Q: The target is a RelE/ParE family toxin from a type II toxin-antitoxin system of Halobacteria, possibly one domain of it. The binder is a nanobody, numbered here sequentially along its chain.
Target sequence: MPLTVSEVTLHTEYVFSDLSSSKFSDQDKEDVLDDVDELREQLTTWNRYLNQSLGTLTTDGPHTVYRRRVGDLRSYFVRDGDTLWCIGVGERKNTYDRDLDKIIKRADTL
Starting nanobody: EVQLVESGGGLVQAGGSLRLSCVASGITVEGRYMAWYRQPPGNERDWVATIYRGRLDYADSVKGRFTVSRDNAKNTLYLQMNSLEPEDTATYYCWDLLKNIWGQGTLVTVSS

The two are predicted to dock like this:
Amino acid sequence: MPLTVSEVTLHTEYVFSDLSSSKFSDQDKEDVLDDVDELREQLTTWNRYLNQSLGTLTTDGPHTVYRRRVGDLRSYFVRDGDTLWCIGVGERKNTYDRDLDKIIKRADTL
Amino acid sequence: EVQLVESGGGLVQAGGSLRLSCVASGITVEGRYMAWYRQPPGNERDWVATIYRGRLDYADSVKGRFTVSRDNAKNTLYLQMNSLEPEDTATYYCWDLLKNIWGQGTLVTVSS
Repeated sequence: MPLTVSEVTLHTEYVFSDLSSSKFSDQDKEDVLDDVDELREQLTTWNRYLNQSLGTLTTDGPHTVYRRRVGDLRSYFVRDGDTLWCIGVGERKNTYDRDLDKIIKRADTL
Repeated sequence: EVQLVESGGGLVQAGGSLRLSCVASGITVEGRYMAWYRQPPGNERDWVATIYRGRLDYADSVKGRFTVSRDNAKNTLYLQMNSLEPEDTATYYCWDLLKNIWGQGTLVTVSS
């Protein structure tokens, strides 16, 4: 399994839907956007491996789901080919199980 | 109160160019995550282009033909559209992420 990607993309529709429905602050939204930019630099400019920049949440389903801490938030990523997609955001206080179901369904649509 | 007002749409022949404007009030456009979307007749809104701080992103269908920019002094976001094709026919909307505010749209019709 390759440990690098050449592109990091934010799925605007899915991520915006999460940020709007959970009443995140304007600062929370900017933090997520800035963090995706930072992750892109780490993975594509500095050539870091995925596990150096992301936590692995699960590998025992149809998709490997990665996660990343952004203050009190958690952003979720899946790899599709050589692209890493940010496809969800949740509150860190929530259990992974509820968020994971949503992320897997979204990953099936990539 | 936040408002976005698009203008600059019209009828243009294929191969032509238009520049759309989105004048903002109630927010300052500088540095904000803003985007252009379009809604072709009878279809859903499609993402066109995004600007956030110094980063620009484009849908594959418009790369090399469209350019998003902003003029902070005029508090205005622009979409320069070149080499227009009939498939670019749509109502074009300006959007601000933080406030989740859309403009009312400006119609672009590209004739063959």
Where does the nanobody sit?

A: On a mostly helical face of the target. F16, L19 and L33 offer greasy surface, with L10 on a neighbouring strand. Around them lie acids (E13, D26, E30, D34, D37), two bases (K29, R40) and the polar T12 and S20. The structures are computed, and every verdict on binding here is likewise a prediction from a modelled interface, not a measurement. Each candidate is compared with the reference, the best design so far.

Q: In the starting design, binder N100 in CDR3 rests against target F16. Evaluate N100I: better binder, worse binder, or equivalent?

A: Better binder, by prediction, so I100 enters the reference. The whole pose shifts. I100 now lies against S20, Y33 reaches E30 with a hydrogen bond, and T50 gains one to T12, while Y52 and K99 lose their polar links to D34 and D26. The gain probably comes from the resettled pose more than from isoleucine touching a polar serine.

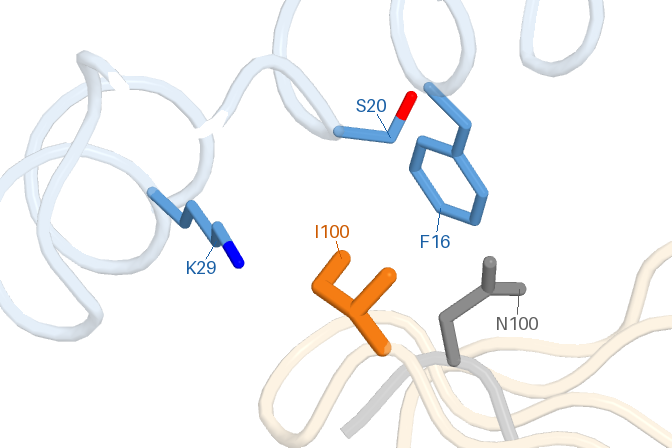
Close-up of N100I with target residues F16, S20 and K29; the old side chain is gray, the new one orange and the target blue. These views use one predicted model apiece and draw its polar contacts as dashes; some don't hold up in repeat predictions, and the text doesn't count them.

Q: Next is L98H, also in CDR3. L98 lies along target K29 and its backbone hydrogen-bonds there. Is the L98H variant worse at binding the target than the reference?

A: Yes, it is predicted to be far worse, and L98 stays. The model finds no reliable placement for H98, so the contacts cannot say why.

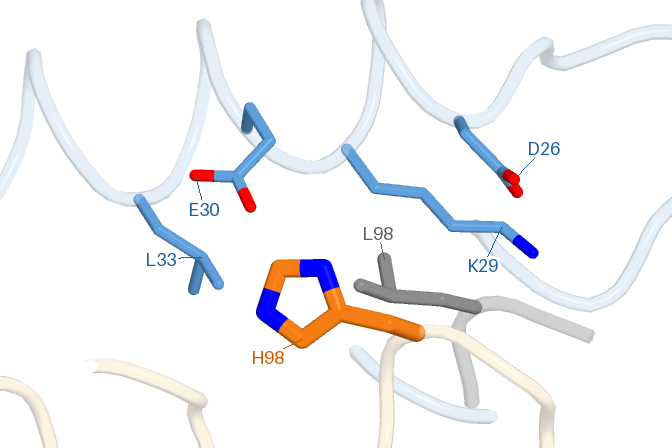
Close-up of L98H with target residues D26, K29, E30 and L33.

Q: In CDR2, R55 lies against target R40, two positive charges side by side. Does R55Y bring about stronger binding than that of the reference?

A: No, binding is predicted to weaken greatly, and R55 stays. Y55 does hydrogen-bond to R40, and K99 regains its salt bridge with D26, but T50 loses its bond to T12. One possible reason is that tyrosine gives up a positive charge in a neighbourhood that includes the acid D37.

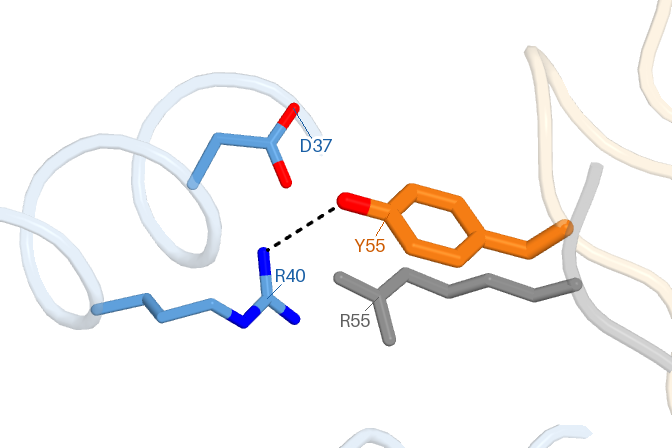
Close-up of R55Y with target residues D37 and R40.

Q: I'm tempted to drop D57N from the panel. D57, in CDR2, hydrogen-bonds to target T12. Would that mean missing a better binder?

A: No, drop it; predicted binding declines sharply, and D57 stays. N57 has no dependable position in the model. Asparagine is close to aspartate in size but uncharged, so the negative charge itself may matter here.

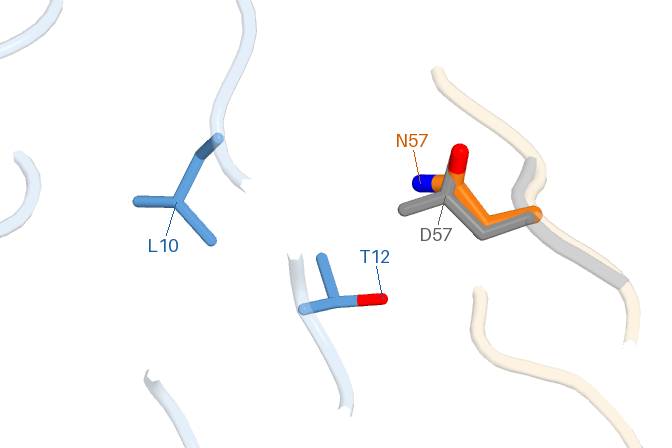
Close-up of D57N, laid onto the earlier design's pose, with target residues L10 and T12.

Q: K99 in CDR3 has no lasting contact with the target in the reference. Can you tell me, is the K99P variant better, worse, or the same for binding?

A: Far worse, according to the prediction, so K99 stays. P99 cannot be placed with confidence. The substitution removes a positive charge near the acidic D26, which may be part of the cost.

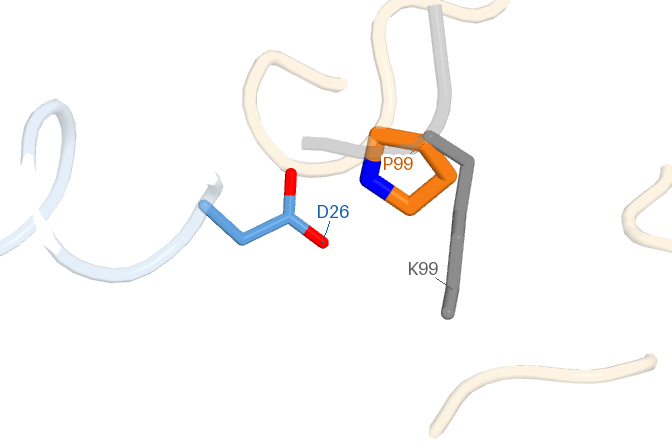
Close-up of K99P with target residue D26.

Q: Now a pair in CDR3, L97I with L98G. L97 nestles among target F16, L19 and K29, and both leucines hydrogen-bond to K29 through their backbones. Does the double variant still hold onto the target as well as before?

A: No, it is predicted to hold on far less well, and both leucines stay. Neither new residue gets a trustworthy position. Glycine has no side chain to cover K29, a likely loss, but the pair cannot be split into separate effects.

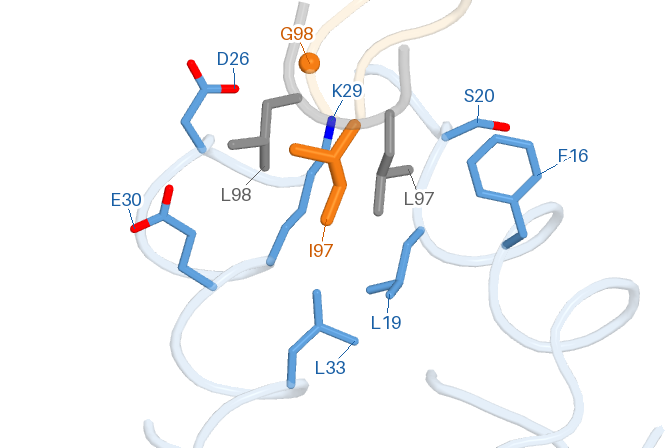
Close-up of L97I and L98G with target residues F16, L19, S20, D26, K29, E30 and L33.

Q: Another pair, in CDR2: R55 lies beside target R40, and D57 bonds to T12. Evaluate R55H with D57N: better binder, worse binder, or equivalent?

A: Worse binder, the model predicts, so neither is kept. H55 touches and hydrogen-bonds to R40, but N57 merely grazes T9. K99 pairs with D26 and Y33 meets L10, while Y33 lets go of E30 and T50 of F16. Losing the charged D57 probably hurts, as D57N also fared badly alone; the share due to H55 is unknown.

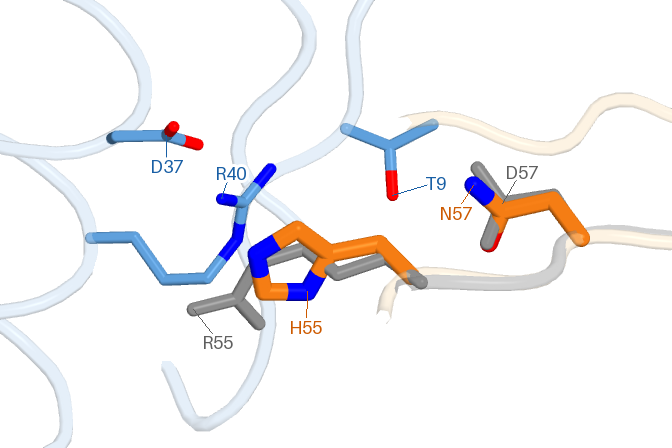
Close-up of R55H and D57N, the old binder laid onto the new pose, with target residues T9, D37 and R40.

Q: Back to L98, beside target K29 and bonded to it through its backbone. Is the L98K variant worse at binding the target than the reference?

A: Yes, far worse by prediction, and L98 remains. K98 ends up with no settled position. Setting a second positive charge near K29 likely causes repulsion.

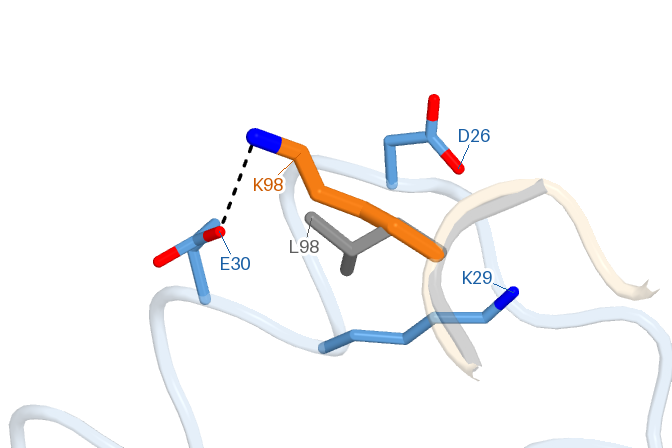
Close-up of L98K with target residues D26, K29 and E30.

Q: K99 again, still without a firm partner on the target. Does K99D bring about stronger binding than that of the reference?

A: No, predicted binding weakens greatly, and K99 remains. D99 is not placed reliably. An acid here would face the acidic D26, so repulsion is a fair guess.

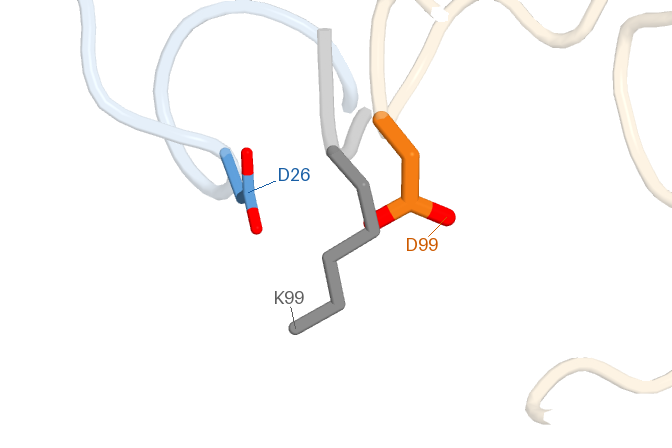
Close-up of K99D with target residue D26.

Q: I'm tempted to drop Y52L from the panel. Y52, in CDR2, covers target L10 and F16. Would that mean missing a better binder?

A: No, drop it; binding is expected to fall a long way, and Y52 remains. L52 has no clear placement. Leucine is greasy too, but smaller and not aromatic, so it probably covers F16 and L10 less well.

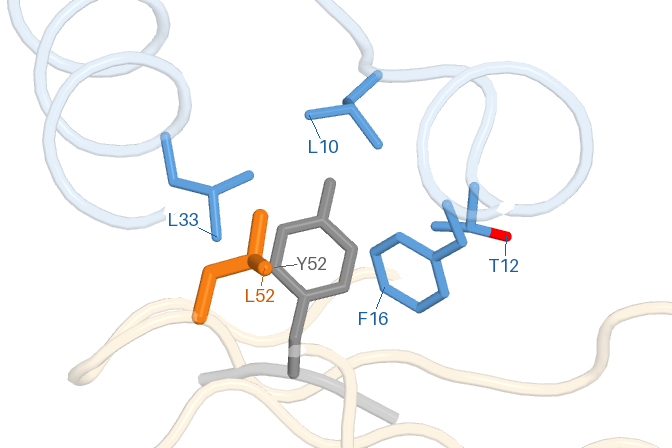
Close-up of Y52L with target residues L10, T12, F16 and L33.

Q: One more at L98, whose side chain and backbone both meet target K29. Can you tell me, is the L98P variant better, worse, or the same?

A: Far worse, as predicted, and L98 is retained. The model is unsure where P98 goes. Proline stiffens the chain, which may upset a loop that bonds through its backbone.

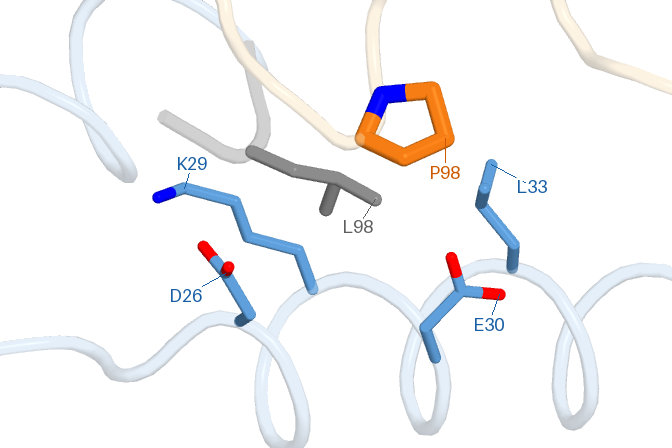
Close-up of L98P with target residues D26, K29, E30 and L33.

Q: D57 still hydrogen-bonds to target T12. Does the D57T variant hold onto the target as well as before?

A: No, it is predicted to hold on far less well, so D57 is retained. T57 finds no lasting partner. Y52 gains a hydrogen bond to D34 and L97 reaches L33, but Y33 loses E30 and T50 loses its bond to T12. Threonine is polar yet uncharged, again suggesting that the acid matters.

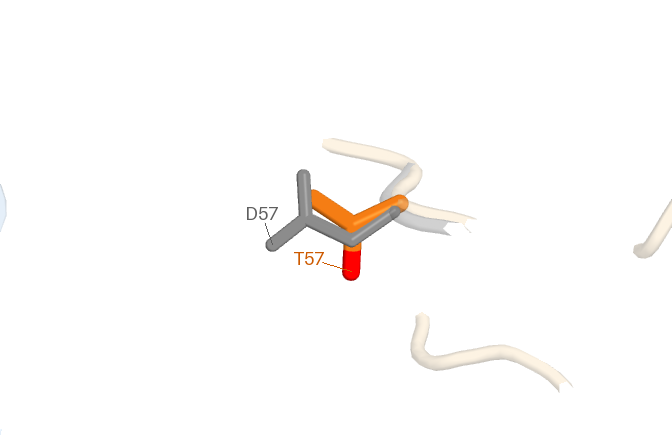
Close-up of D57T, the old binder laid onto the new pose, with no target residue close enough to be drawn.

Q: Y33 in CDR1 touches target F16, E30 and L33 and hydrogen-bonds to E30; T50 in CDR2 bonds to T12 and touches F16. Evaluate Y33E with T50Q: better binder, worse binder, or equivalent?

A: Worse binder, and by a wide margin in the prediction; Y33 and T50 are retained. Neither new side chain is confidently placed. E33 would bring a negative charge towards E30 and lose the aromatic ring, a plausible cause, though T50Q may contribute.

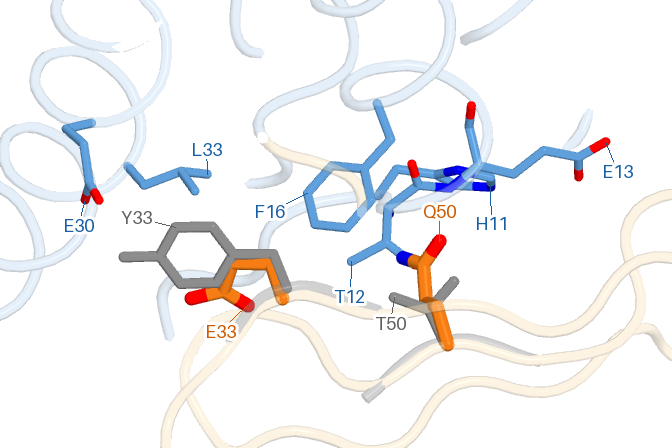
Close-up of T50Q and Y33E, laid onto the earlier design's pose, with target residues H11, T12, E13, F16, E30 and L33.

Q: Next, R55K together with I100N, which restores the original N100. R55 lies against target R40, and I100 against S20. Is this variant worse at binding the target than the reference?

A: No, it is predicted to be better, so K55 and N100 join the reference. K55 is still near R40, N100 hydrogen-bonds to the backbone of S20, and K99 pairs with D26. A polar side chain suits S20, which may help, but the two substitutions were not tested apart.

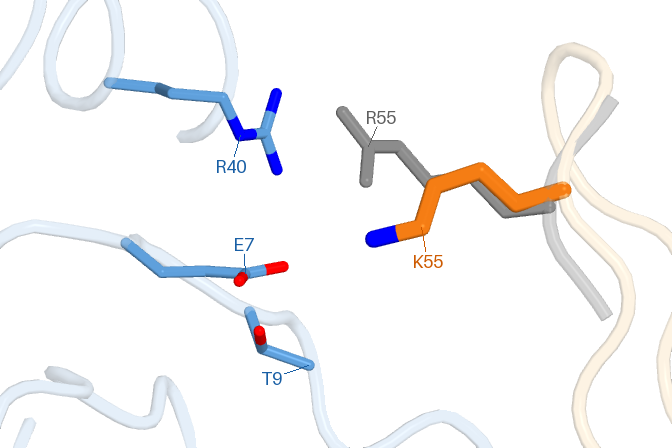
Close-up of R55K with target residues E7, T9 and R40.

Q: D57T returns, now alongside K55 and N100, with D57 still bonded to target T12. Does it bring about stronger binding than that of the reference?

A: No, binding is again predicted to weaken greatly, and D57 is kept. This time T57 has no reliable position at all. Loss of the acid remains the likeliest reason.

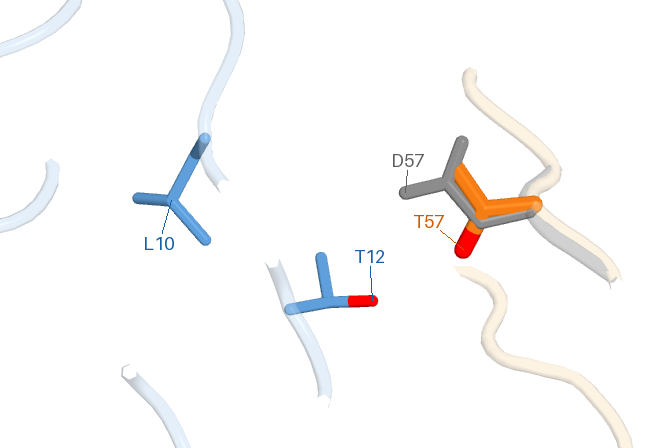
Close-up of D57T, laid onto the earlier design's pose, with target residues L10 and T12.

Q: L98H returns too, in the same new setting. L98 touches target K29 and E30, with its backbone bonded to K29. I'm tempted to drop it from the panel. Would that mean missing a better binder?

A: Yes, keep it; it is predicted to bind better, and H98 joins the reference. Yet H98 only skims D26, K29 and E30. L97 gains contact with S20 but loses its backbone bond to K29, and K99 loses D26. These contacts do not explain the gain. The same substitution did badly beside R55 and I100, so its effect seems to depend on its surroundings.

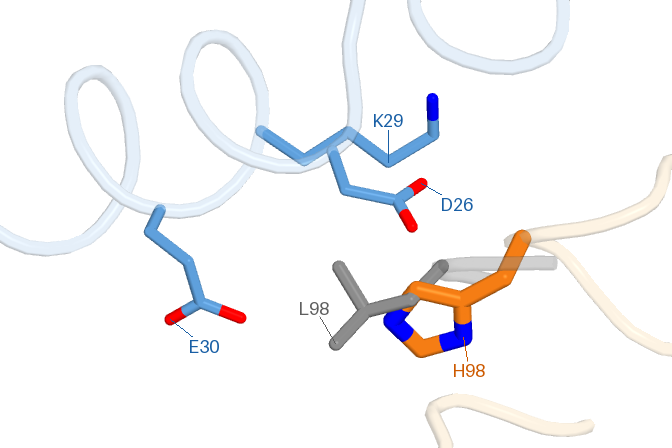
Close-up of L98H with target residues D26, K29 and E30.

Q: Which design stands as the overall best?

A: The last reference, predicted to be far better than the start. It differs from it by just R55K and L98H, since N100 is back to the original residue.
Final nanobody: EVQLVESGGGLVQAGGSLRLSCVASGITVEGRYMAWYRQPPGNERDWVATIYRGKLDYADSVKGRFTVSRDNAKNTLYLQMNSLEPEDTATYYCWDLHKNIWGQGTLVTVSS

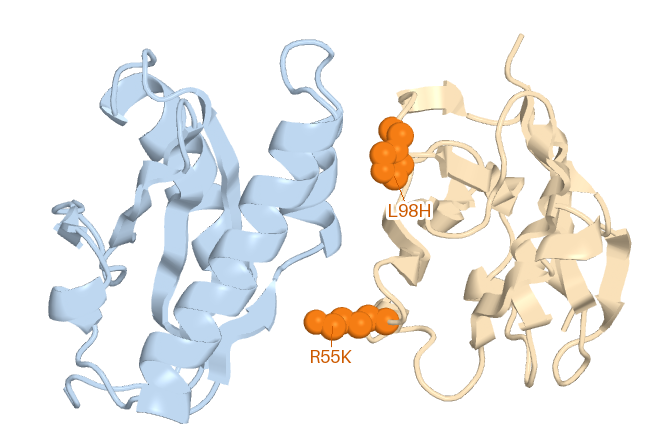
The whole final complex, target pale blue and binder pale orange, with the side chains that differ from the start as orange spheres.

Q: So what does this target want from a binder?

A: The predictions favor aromatic side chains over the greasy patch: Y52 across L10, F16 and L33, Y33 beside F16, L33 and E30, and W95 on F16, though W95 was never varied. L97 fills in around F16 and L19; its only replacement came paired with L98G.

Around that patch, charge should complement the target. R53, also never varied, meets E30, D34 and D37. D57 should stay an acid facing T12, as neither asparagine nor threonine replaces it. T50 also bonds to T12, but was changed only together with Y33. Position 99 favors lysine over proline or aspartate, even though its link to D26 comes and goes.

At 55, lysine is in the best design and tyrosine fares badly, which hints at a positive charge, but lysine arrived together with N100. At 100, a polar asparagine suits S20 in the final setting, although isoleucine did better in the first. At 98, avoid lysine and proline; histidine is favored only in the later setting, so retest such substitutions whenever their neighbours change.